# Side-chain preferences of an antibody Fv against a DUF4326 protein

The target was a bacterial DUF4326 domain-containing protein. The site addressed by the binder, an antibody Fv, consisted mostly of loops and was rich in arginine.

Target sequence: MTKPKVLRRGGIGVPRDAIYVGRPTKWGNPYVIGRDGTRKAVIQKYRLWLEGNEDLLAALPDLRGKTLTCWCAPRACHADILLEKANA

Starting Fv: VH: EVQLVESGGGLVQPGGSLRLSCAASGFTSTVYYDNWVRQAPGKGLEWVGEIRNINGTYTTHYAESVKGRFTISRDDSKNSLYLQMNSLKTEDTAVYYCARRQYINGPSSSDERYSDPWGQGTTVTVSS VL: DIVMTQTPLSLSVTPGQPASISCKSSQSDEDSDITGDLNWVLQKPGQSPQRLIYELSKRFSGVPDRFSGSGSGTDFTLKISRVEAEDVGVYYCMQTYPYMTFGQGTKLEIK

All structures and effects on binding came from prediction rather than experiment and are, at best, plausible estimates. Binder residues are marked HC (heavy chain) or LC (light chain), and unmarked residues belong to the target. Numbering runs sequentially along each chain, following no antibody scheme. Each variant was built on and compared with the current lead, initially the starting Fv.

## CDR-H3 and the light-chain contacts with Arg9, Trp71 and Arg75

HC p.Ser108Met + LC p.Asp29Met ranked worse than the starting Fv. HC Ser108 in CDR-H3 had only grazed Lys26, while LC Asp29 in CDR-L1 had hydrogen-bonded through its backbone to Arg75. The variant could not be placed reliably, leaving the role of each methionine unknown.

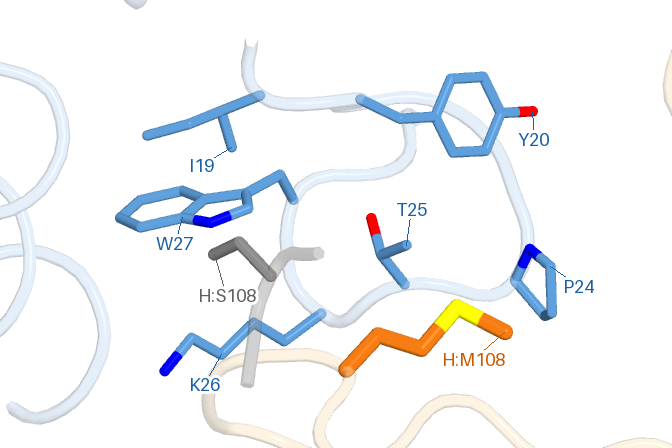
HC p.Ser108Met overlaid on the earlier pose near Pro24 and Lys26, with the old side chain gray, the new one orange and target residues blue. In every panel, a dashed line is a polar contact in that particular model; the description keeps to bonds found in a majority of the models.

LC p.Glu30Gln + LC p.Glu55Tyr was expected to hurt binding. The backbone of LC Glu30 had bonded to Arg75, and LC Glu55 in CDR-L2 had lain against Tyr20 and formed a salt bridge with Arg9. No dependable pose emerged, but removing acidic groups plausibly weakened attraction to this basic surface.

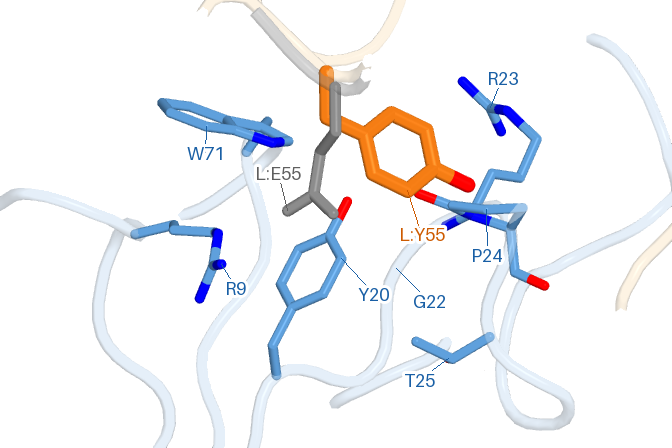
LC p.Glu55Tyr overlaid on the earlier pose near Arg9, Tyr20 and Trp71.

The single swap LC p.Asp33Gly scored below the current lead. This CDR-L1 aspartate had made only marginal contact with Cys72, and the variant's pose was uncertain. Lost charge or a more flexible loop may have been responsible.

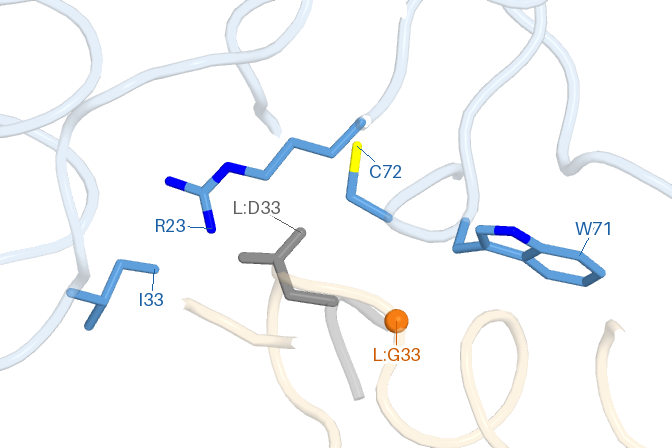
LC p.Asp33Gly with Trp71 and Cys72.

Worse binding was predicted for HC p.Ser108Phe + LC p.Glu30Asp. One swap put a large ring where serine had brushed Lys26; the other shortened the residue whose backbone had met Arg75, while preserving its charge. Without a trustworthy pose, the cause remained open.

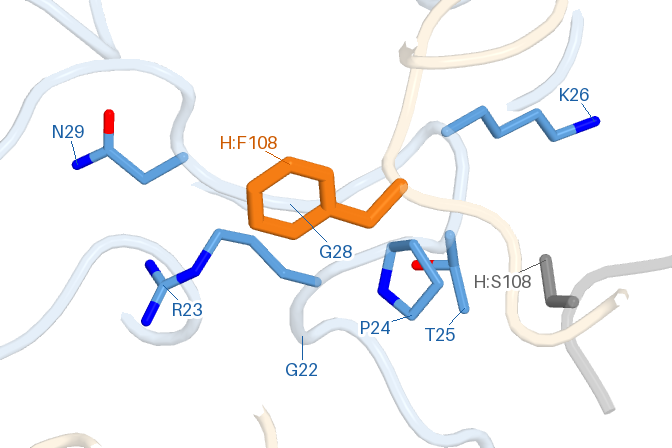
HC p.Ser108Phe overlaid on the earlier pose near Pro24, Thr25 and Lys26.

HC p.Tyr103Arg + LC p.Asp29Gly also ranked worse. HC Tyr103 in CDR-H3 had rested on Pro24, Thr25 and Gly28, and LC Asp29 had bonded to Arg75. The new contacts were unresolved, although a flexible cation seemed a poor substitute for a ring on this basic loop, and glycine may have loosened CDR-L1.

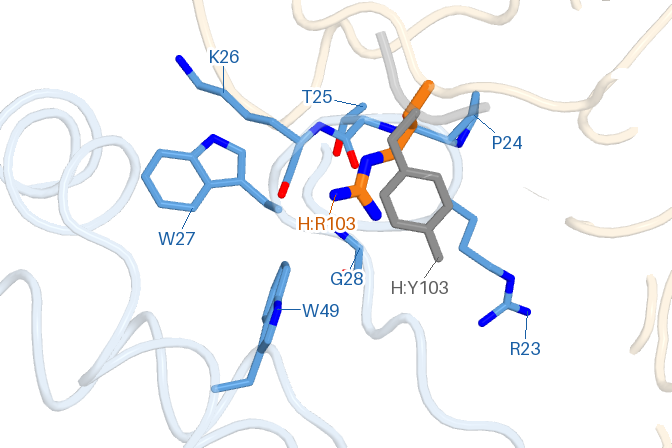
HC p.Tyr103Arg overlaid on the earlier pose near Arg23, Pro24 and Gly28.

LC p.Asp29His + LC p.Ser32Asp scored level with the current lead and was not kept. LC His29 lost the bond to Arg75, and LC position 32 traded a faint contact with Arg75 for similarly faint ones with Ile33, Arg39, Trp71 and Cys72. The pose shifted, bringing HC Ile104 against Lys26 and Gly28 and pairing the backbones of HC Asn105 and Pro24, which perhaps compensated.

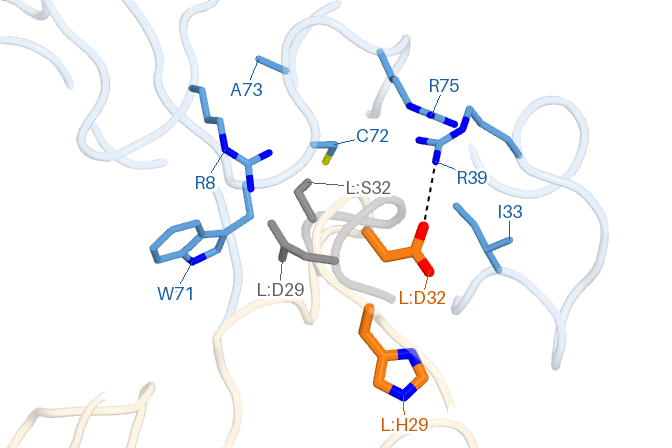
LC p.Asp29His + LC p.Ser32Asp with Arg39, Trp71 and Arg75.

LC p.Ser32Thr + LC p.Glu55Tyr scored far below the current lead. LC Ser32 had scarcely reached Arg75, whereas LC Glu55 had paired with Arg9, and the variant had no reliable pose. Both variants carrying LC Tyr55 had thus fared poorly, suggesting that the salt bridge mattered, although neither isolated that swap.

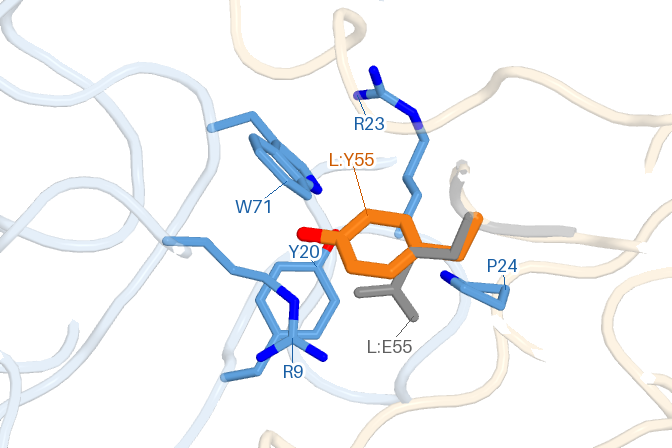
LC p.Glu55Tyr overlaid on the earlier pose near Arg9, Tyr20 and Arg23.

LC p.Thr35Ile was expected neither to help nor to hurt and was set aside. Both side chains packed against Trp71 from CDR-L1, so either β-branched residue apparently served, with or without a hydroxyl.

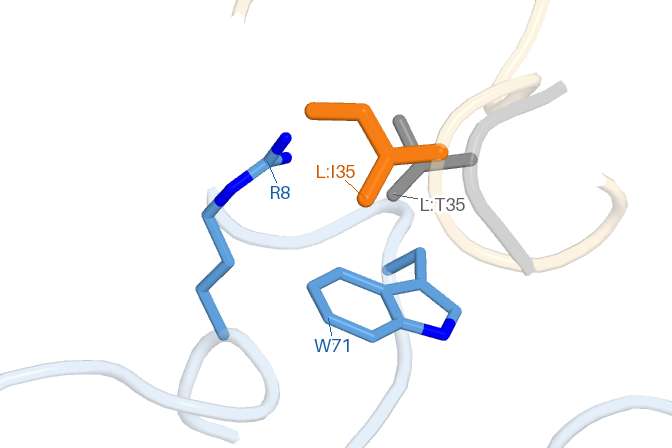
LC p.Thr35Ile with Arg8 and Trp71.

The ranking was likewise about unchanged by LC p.Asp31Glu, which was not retained. The aspartate had skimmed Ile33, Arg39 and Arg75, while the longer glutamate kept the charge but found no lasting partner. Those glancing contacts probably contributed little.

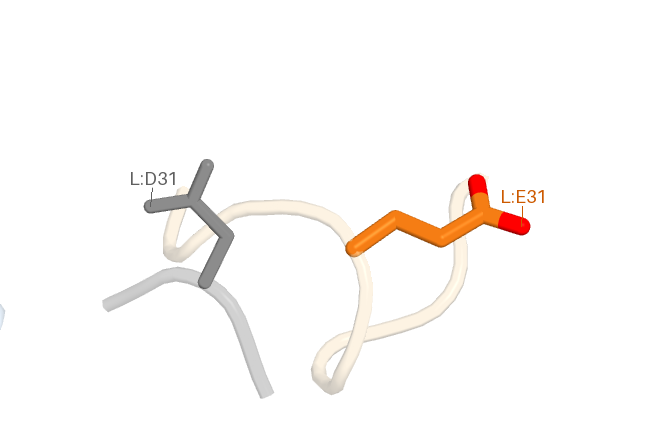
LC p.Asp31Glu, with the earlier binder overlaid on the new pose and no target residue near enough to draw.

## CDR-H3 and the loop from Arg23 to Pro30

HC p.Ile104Pro was predicted to bind far worse. The isoleucine had touched Lys26 only lightly, and the variant could not be positioned with confidence. Because proline restricts the backbone and lacks an amide hydrogen, a disturbed CDR-H3 main chain was a likelier cause than lost packing.

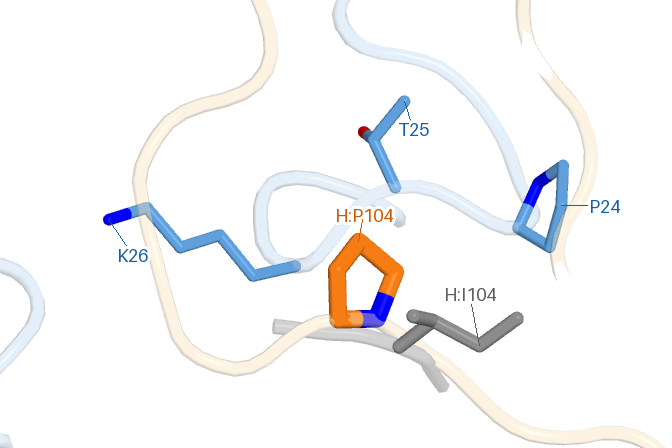
HC p.Ile104Pro with Pro24, Thr25 and Lys26.

HC p.Ile104Leu + HC p.Asp111Leu ranked better and became the current lead. Where isoleucine had grazed Lys26, HC Leu104 packed against Pro24 and formed a backbone-to-backbone hydrogen bond with it. HC Leu111 lightly touched Arg9 and Tyr20, whereas the aspartate had lacked a steady partner, and LC Glu55 gained a hydrogen bond to Trp71. The leucines may have seated CDR-H3 more closely, but their contributions could not be separated.

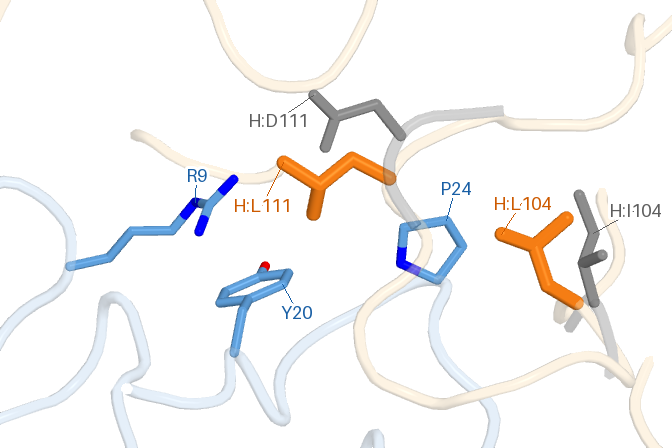
HC p.Ile104Leu + HC p.Asp111Leu with Arg9, Tyr20 and Pro24.

Adding HC p.Gly106Val left predicted binding about the same, so glycine stayed. The glycine had brushed Lys26; valine packed against Pro24 and bonded to its backbone, while HC Asn55 reached Trp49. However, HC Leu104 lost its own bond to Pro24, and HC Tyr103 lost its packing with Gly28 and its bond to Asn29. Gains and losses apparently cancelled.

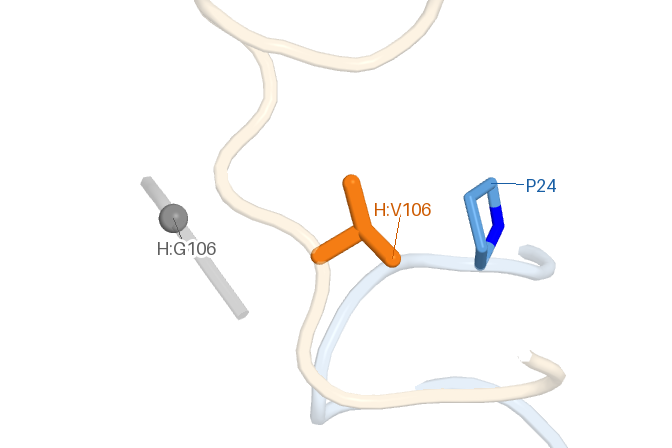
HC p.Gly106Val beside Pro24, with the earlier binder overlaid on the new pose.

HC p.Tyr103Phe scored above the current lead and was carried forward. Tyrosine had covered Arg23, Pro24, Gly28 and Pro30 and hydrogen-bonded to the Asn29 backbone. Phenylalanine gave up that bond but kept the packing and extended it to Asn29. The ring seemed to be the useful part, and the hydroxyl may not have repaid the cost of leaving water.

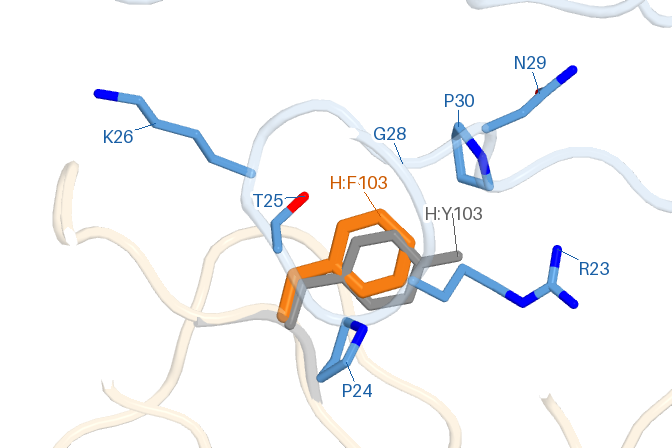
HC p.Tyr103Phe with Arg23, Pro24, Gly28, Asn29 and Pro30.

## The loop from Val32 to Asp36 and the light-chain face

LC p.Pro98Arg was expected to help and joined the current lead. The CDR-L3 proline had offered a backbone hydrogen bond to Arg35, whereas arginine lay along Val32, Gly34 and Arg35 and bonded to the Ile33 backbone. Arg35 also gained packing from HC Arg52 and a hydrogen bond from HC Thr59, and the LC Tyr97 backbone bonded to Arg23, although LC Glu55 left Tyr20. The longer side chain's reach presumably outweighed any repulsion from Arg35.

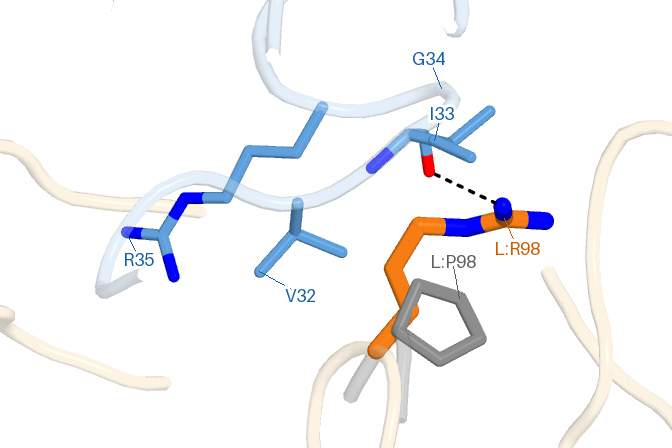
LC p.Pro98Arg with Val32, Ile33, Gly34 and Arg35.

HC p.Arg52Lys ranked worse and was dropped. Like arginine, the CDR-H2 lysine formed a salt bridge with Asp36 and lay against the similarly charged Arg35. It even added a bond to the Pro30 backbone, while HC Ser108 met Tyr20, so the contacts did not explain the decline.

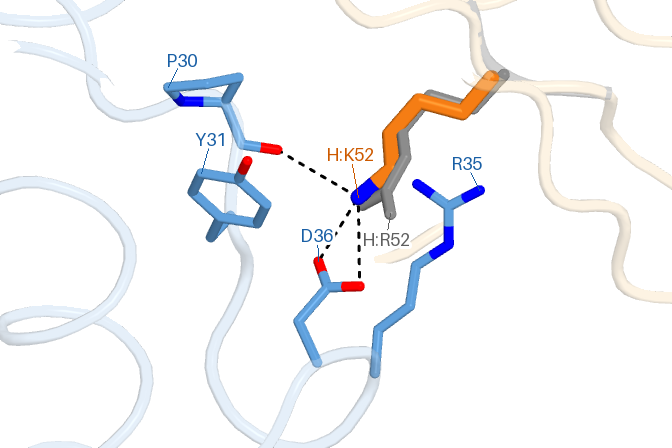
HC p.Arg52Lys with Pro30, Arg35 and Asp36.

Far worse binding was predicted for LC p.Gly36Leu + LC p.Lys58Tyr. In CDR-L2, tyrosine replaced a like-charge approach to Arg9 with a hydrogen bond, but in CDR-L1, leucine lost glycine's slight contact with Trp71. LC Glu55 no longer packed against Arg9 or Trp71, and LC Tyr97 lost its bond to Arg23. Added bulk may have displaced these neighbours, though neither swap was tested alone.

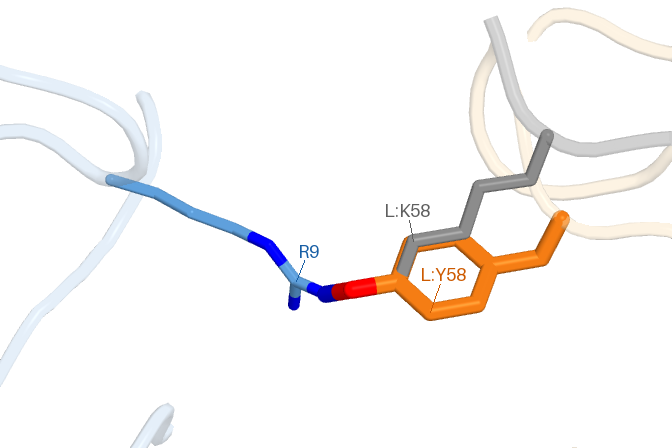
LC p.Lys58Tyr with Arg9.

LC p.Thr96Glu + LC p.Tyr99Arg, both in CDR-L3, scored far below the current lead. LC position 96 still only grazed Arg23, while LC Arg99 lost the tyrosine's packing against Arg35, possibly through charge repulsion. The salt bridge from LC Asp37 to Arg23, the bond from LC Asp31 to Arg39 and the packing of HC Leu104 against Pro24 also disappeared. A new bond from HC Tyr33 to Arg23 and renewed packing of LC Glu55 against Tyr20 apparently could not compensate.

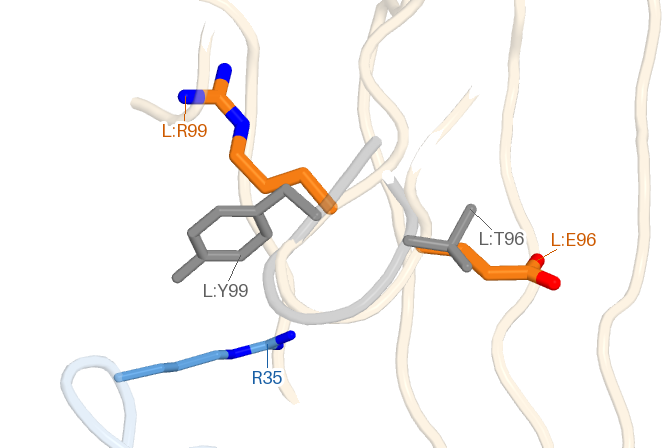
LC p.Thr96Glu + LC p.Tyr99Arg with Arg35.

## The interface as a whole

The best design carried HC p.Tyr103Phe + HC p.Ile104Leu + HC p.Asp111Leu + LC p.Pro98Arg. It ranked far better than the starting Fv, and its interface was predicted with confidence.

Its sequence was: VH: EVQLVESGGGLVQPGGSLRLSCAASGFTSTVYYDNWVRQAPGKGLEWVGEIRNINGTYTTHYAESVKGRFTISRDDSKNSLYLQMNSLKTEDTAVYYCARRQFLNGPSSSLERYSDPWGQGTTVTVSS VL: DIVMTQTPLSLSVTPGQPASISCKSSQSDEDSDITGDLNWVLQKPGQSPQRLIYELSKRFSGVPDRFSGSGSGTDFTLKISRVEAEDVGVYYCMQTYRYMTFGQGTKLEIK

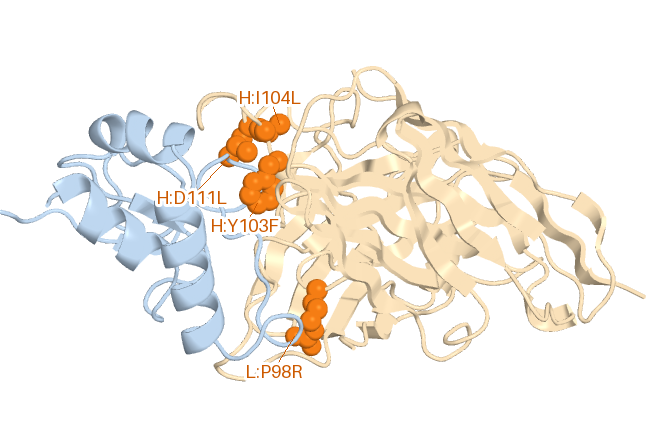
The whole final complex, with the target pale blue, the binder pale orange and side chains that differ from the start as orange spheres.

The predictions favored a nonpolar CDR-H3 face over the loop around Pro24: phenylalanine at HC 103, and leucines, tested only together, at HC 104 and HC 111. Along Val32 to Asp36, they favored arginine over proline at LC 98, flanked by the aromatic LC Tyr97 and LC Tyr99, and arginine over lysine at HC 52. Acidic side chains met the target's arginines in the best model, with HC Glu50 paired to Arg35, LC Asp33 to Arg8, LC Asp37 to Arg23 and LC Glu55 to Arg9.

Single swaps argued against proline at HC 104 and glycine at LC 33. With less certainty, paired swaps argued against arginine at HC 103 or LC 99, tyrosine at LC 55, and bulky residues at HC 108 or LC 36. Overall, the predictions favored close packing with the existing salt bridges preserved, while an extra hydrogen bond was no assurance of a better rank.